Side-Chain Replacements in an Antibody Fv Directed at Protein L

The target was Protein L from Pseudomonadota: MAYYNDGKYLKQQTGAEFDVLHKPGQVAPHSGIYRCEVCSGSAVSTKGNPLPPQDHHEHRAYDNKPILWRLVVKAHYN

The starting Fv, numbered sequentially along each chain, was: VH: EVQLEESGPELVRPGTSVKISCKASGYISANTYIGWVKQRPGHGFEWIGDIELKLGYATNNEKFRGKAILTADTSSSTAYMQLSSLTSEDSAVYFCAREDLLYDPSIYWGQGTSVTVSS VL: DIVLTQAAFSNPVTLGASASISCRSSKSLSYGSSSGWFYWYLQKPGQSPQLLIYQASKLASGAPDRFSGSGSGTDFTLRISRVEAEDVGVYYCAQGYYYPETFGGGTKLEIK

All structures and binding outcomes described here were computed rather than measured.

1. The replacements VH Y33K/VL Y31K were predicted to leave binding about the same. VH K33 kept the tyrosine's hydrogen bond to target Q26 but lost its packing there and its bond to the target L21 backbone. VL K31 only grazed target D55 and E58, against which Y31 had rested. New hydrogen bonds from VH N31 and T59 may have compensated. The starting Fv remained the working design.

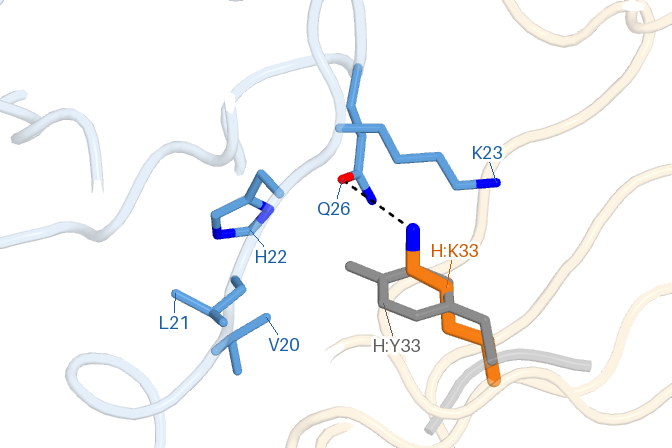
VH Y33K beside target L21, K23 and Q26, with the old side chain gray, the new one orange and target residues blue. Each close-up shows one of several predicted models, with close polar atoms joined by dashes; the description keeps to bonds found in a majority of the models.

2. With VL W37Y/Y99R, the modelled interaction was essentially unchanged, and neither replacement was kept. In CDR-L1, Y37 retained most of the tryptophan's packing, lost target L68, and hydrogen-bonded to the target I67 backbone instead of Q54. In CDR-L3, R99 still touched target G25 but left Q26 and brought positive charge near target K23. New backbone bonds from VL Q55 to target D63 and N64 perhaps offset this.

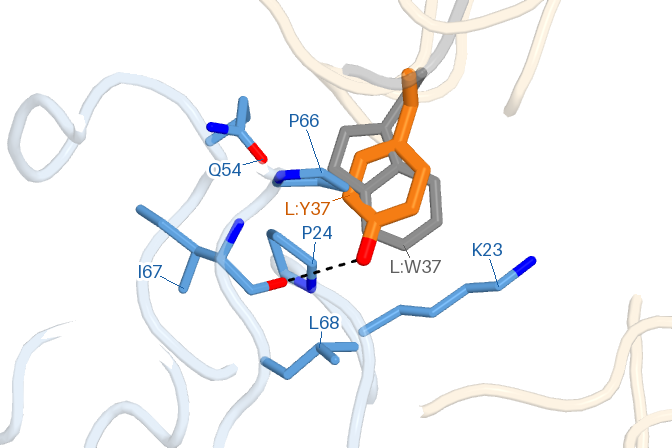
VL W37Y among target K23, P24, Q54, P66, I67 and L68.

3. VH Y57L/D104G was expected to make little difference to affinity and was set aside. Y57 in CDR-H2 had lain against target V20, H22 and P29 and hydrogen-bonded to H30, whereas leucine reached only P29. G104 gave up a salt bridge to target K65. Neither the ring nor the bridge appeared essential here, although new packing by VH L102 on target L21 may have masked a cost.

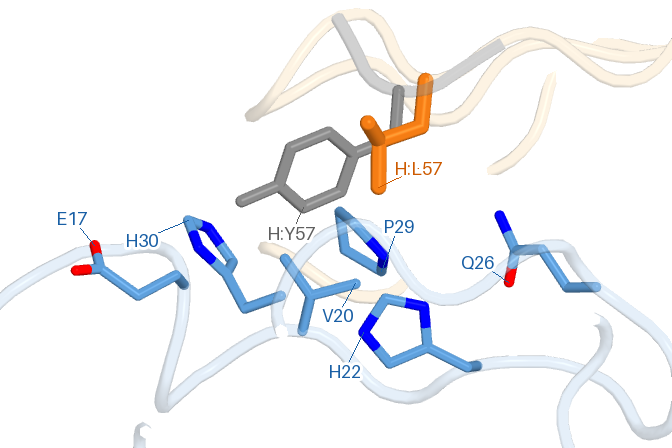
VH Y57L near target V20, H22, P29 and H30.

4. VL G32Y/Y99T was predicted to impair binding and was discarded. The G32 backbone had hydrogen-bonded to target E58, and Y99 had covered target G25 and Q26. The candidate could not be placed reliably on the target, so its contacts were unknown and neither replacement could be singled out.

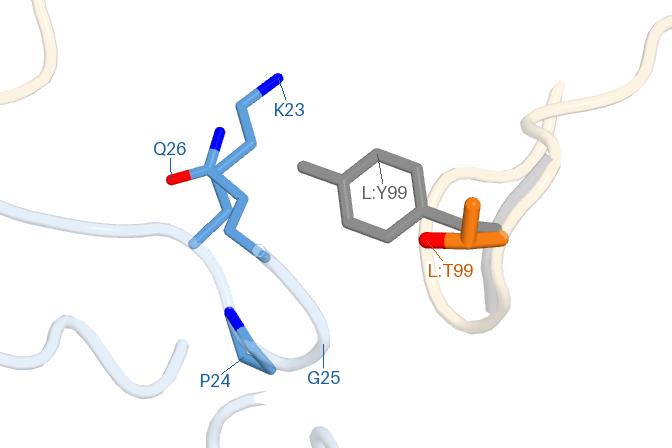
VL Y99T with target K23, P24, G25 and Q26.

5. The modelled interaction grew stronger with VL Y97L, which entered the working design. The CDR-L3 tyrosine had packed against target Q54, and leucine kept that contact while also reaching P66. A branched aliphatic side chain probably fitted the nonpolar proline ring better. VH T59 also engaged target Q26 and V27, although CDR-L1 lost hydrogen bonds to target E58 and N64.

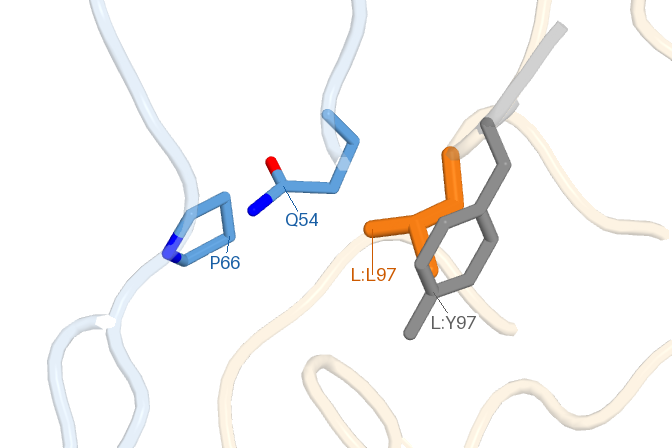
VL Y97L beside target Q54 and P66.

6. VH Y57I/L101V was expected to reduce affinity sharply and was dropped. I57 merely brushed target H22, giving up the tyrosine's packing and its bond to target H30. In CDR-H3, V101 stayed on target K23 but exchanged L21 for L68. Because leucine had been tolerated at VH 57 in candidate 3, loss of the ring alone was an unlikely explanation. Branching close to the backbone, a feature of both new residues, may have fitted poorly.

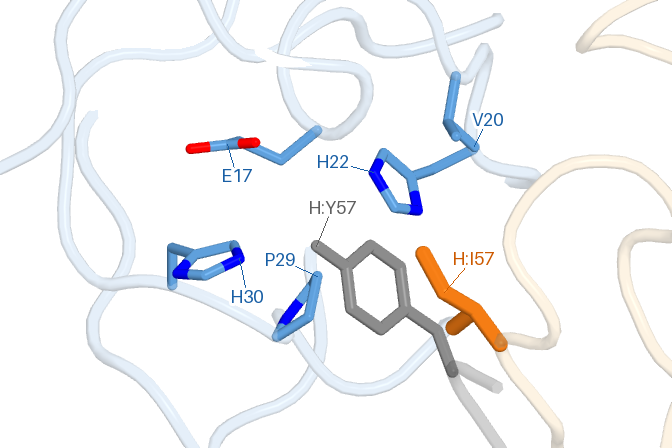
VH Y57I near target V20, H22, P29 and H30.

7. VH A30I/L102R was predicted to improve binding, and both replacements were carried forward. In CDR-H1, isoleucine met target D19 and V20 as alanine had, but offered more nonpolar surface. In CDR-H3, arginine preserved the leucine's packing on target L21 and added a salt bridge to target E37, despite lying near the positive target R70. Either change could have supplied the gain.

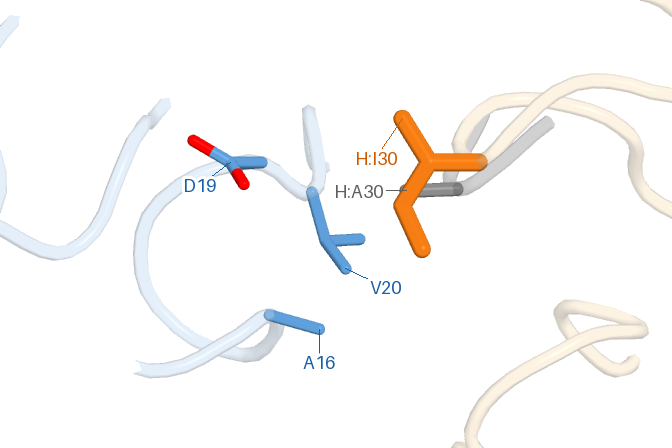
VH A30I beside target A16, D19 and V20.

8. Predicted affinity hardly moved with VH E52Q, so the glutamate stayed. E52 in CDR-H2 had only skimmed target V20, while glutamine packed against it. Neither the charge nor this closer contact seemed to matter much.

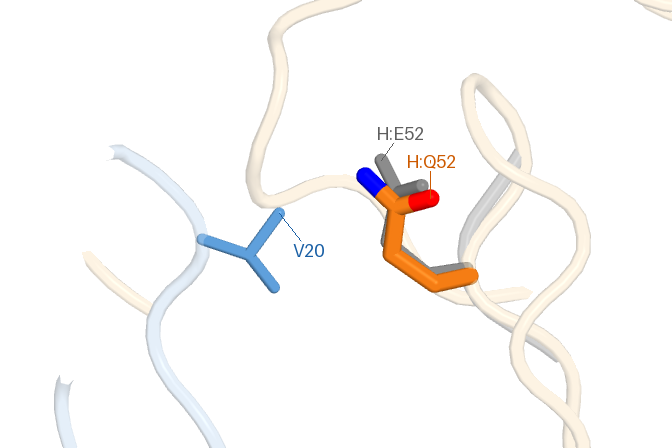
VH E52Q next to target V20.

9. VH P105S/S106E was expected to enhance affinity, and this candidate became the working design. Neither CDR-H3 position contacted the target steadily, before or after. However, VH Y103 gained packing on target K65 and P66, and VL S35 bonded to the target D63 backbone, while VH R102 left target L21 and R70. The benefit was probably indirect, perhaps through a change in loop shape.

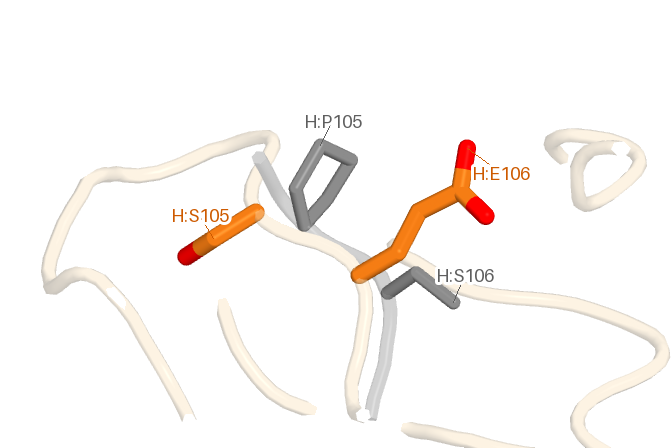
VH P105S/S106E, with no target residue close enough to be drawn.

10. With VL G36A, the modelled interaction became weaker, and glycine was retained. The added methyl group packed on target P66, which glycine had scarcely reached. Elsewhere in CDR-L1, however, S35 lost its backbone bond to target D63 and its packing on K65, and W37 left target P24. The loop may have needed glycine's small size or backbone freedom to seat these neighbors.

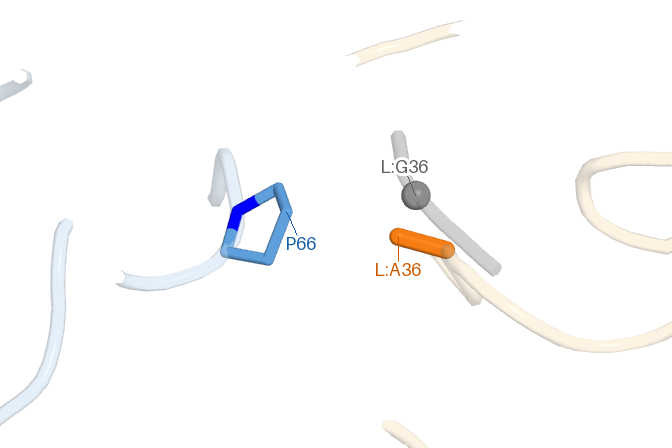
VL G36A next to target P66.

11. VH L55Y/VL G36N was predicted to impair binding severely and was not adopted. VH Y55 kept the leucine's contact with target A16 but traded E17 for V20, and nearby VH Y57 lost target H22. VL N36 packed on target P66 and bonded to the N64 backbone, yet VL S35 lost the same contacts as in candidate 10. This again suggested a preference for glycine, though the bulkier VH residue may have contributed.

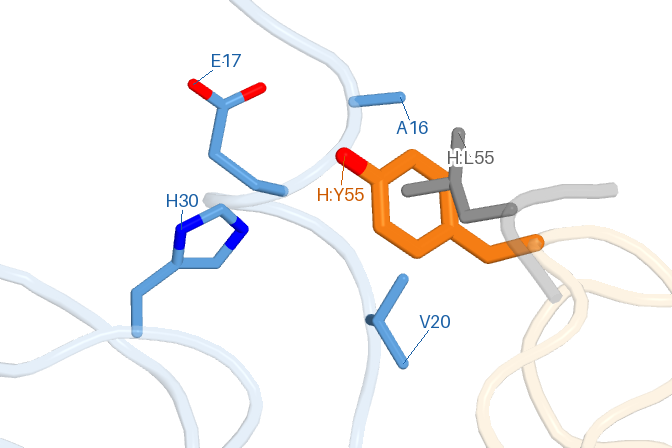
VH L55Y near target A16, E17, V20 and H30.

12. A large fall in affinity was expected from VH Y103L/VL Y99S, leaving the working design as it was. VH Y103 had spanned target V38, K65, P66 and L68, but leucine met only L68. VL Y99 had packed along target K23, G25 and Q26 and hydrogen-bonded to Q26, but serine touched only G25. The smaller side chains apparently could not cover these surfaces, although their separate costs were unresolved.

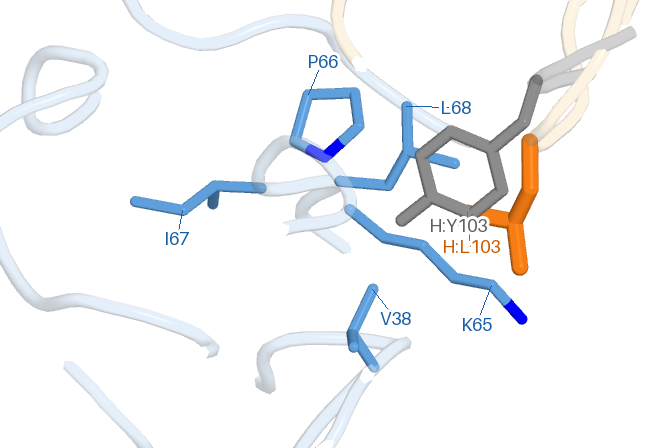
VH Y103L with target V38, K65, P66, I67 and L68.

13. VH D104P/VL E101L weakened the modelled interaction and was rejected. VL E101 had formed a salt bridge with target K23, and the uncharged leucine found no lasting contact. VH 104 had no steady partner as either aspartate or proline, but neighboring VH Y103 lost target K65 and P66. The missing charge pair, a loop constrained by proline, or both could have been responsible.

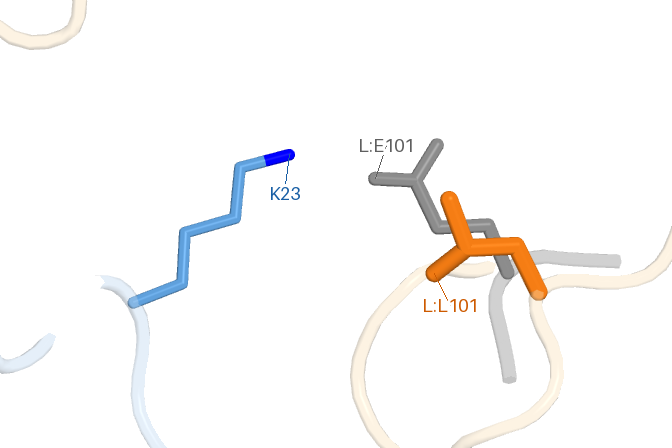
VL E101L beside target K23.

14. Binding was predicted to be impaired by VH A58I, so alanine was kept. Both side chains made only glancing contact with target V27. The adjacent VH T59 lost its packing on target Q26 and V27, and VL K27 lost a salt bridge to target D55. The extra bulk may have shifted CDR-H2 while adding little useful contact.

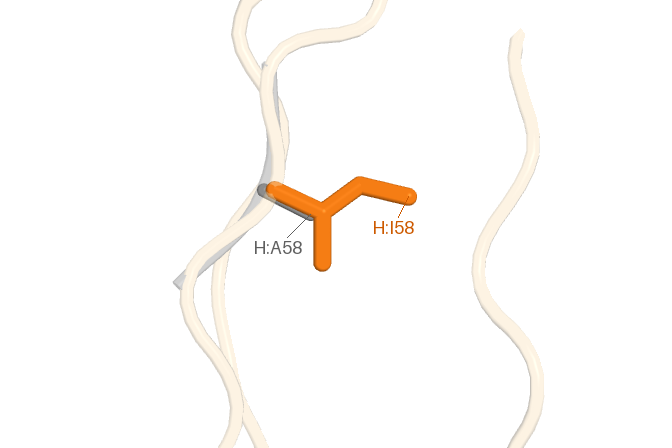
VH A58I, with no target residue near enough to be drawn.

15. The modelled interaction was much weaker with VH E52R/VL Y98E, which was not carried forward. VH R52 packed on target V20 and bonded to the L21 backbone, but nearby VH L55 lost target A16 and E17. VL Y98 had rested on target Q54 and D55, whereas glutamate made no stable contact, possibly repelled by D55. Since glutamine had been tolerated at VH 52, any harm there presumably came from arginine's length or positive charge.

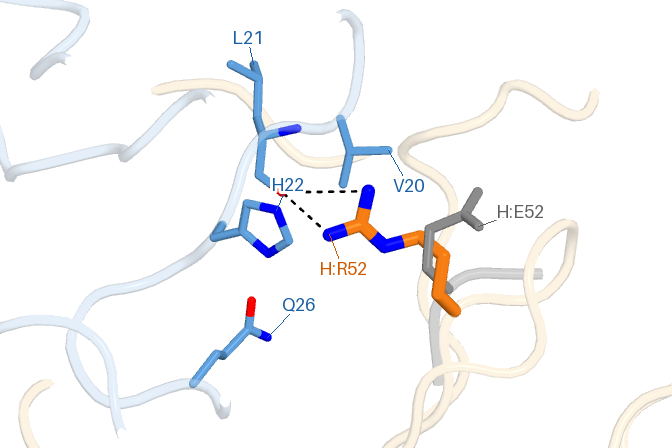
VH E52R near target V20, L21, H22 and Q26.

16. VL Y99P was expected to reduce affinity greatly and was discarded. Proline touched target P24 and G25 but gave up the tyrosine's packing on K23 and Q26 and its hydrogen bond to Q26. Arginine had been tolerated here in candidate 2, while threonine and serine appeared in candidates predicted to bind less well. Side-chain reach therefore probably mattered, and proline may also have distorted CDR-L3.

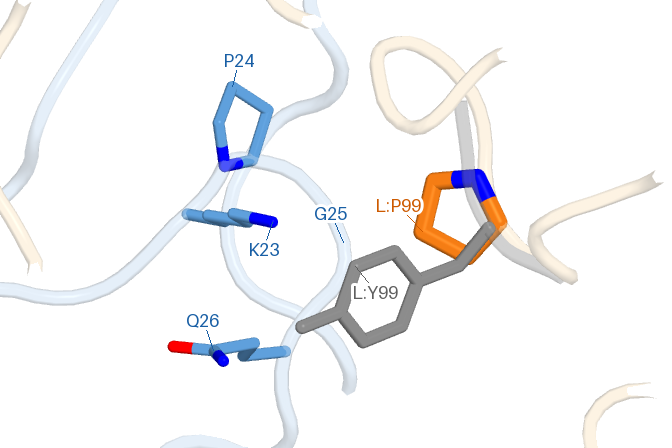
VL Y99P with target K23, P24, G25 and Q26.

The best design was candidate 9, which carried VH A30I/L102R/P105S/S106E and VL Y97L. It had a confidently modelled interface and was predicted to bind far better than the starting Fv: VH: EVQLEESGPELVRPGTSVKISCKASGYISINTYIGWVKQRPGHGFEWIGDIELKLGYATNNEKFRGKAILTADTSSSTAYMQLSSLTSEDSAVYFCAREDLRYDSEIYWGQGTSVTVSS VL: DIVLTQAAFSNPVTLGASASISCRSSKSLSYGSSSGWFYWYLQKPGQSPQLLIYQASKLASGAPDRFSGSGSGTDFTLRISRVEAEDVGVYYCAQGLYYPETFGGGTKLEIK

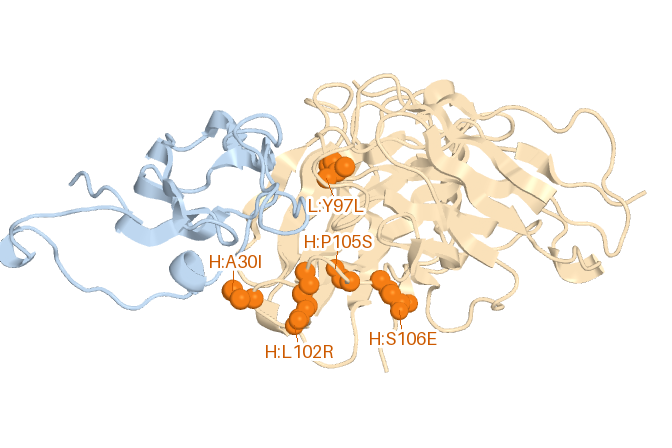
The final complex, with the target pale blue, the Fv pale orange and side chains that differ from the start shown as orange spheres.

The predictions favored a binder that met target K23 with acidic side chains at VH 99 and VL 101 and with packing from VH L101 and VL W37. They also favored broad aromatic coverage: VL Y99 over target G25 and Q26, VH Y103 across target V38, K65, P66 and L68, and VL Y98 on target Q54 and D55. The evidence was clearest at VL 99, since the other two tyrosines were replaced only in pairs. Aliphatic residues suited VL 97, where leucine alone improved predicted binding, and probably VH 30, beside target V20.

Away from the main contacts, the models preferred glycine at VL 36, alanine at VH 58 and the serine and glutamate pair at VH 105 and 106. They argued against proline or short side chains at VL 99 and added bulk at VL 36 or VH 58. Less certainly, they disfavored losing the acid at VL 101, placing an acid beside target D55, and combining isoleucine at VH 57 with valine at VH 101. A new contact did not reliably improve predicted binding when neighboring residues lost theirs.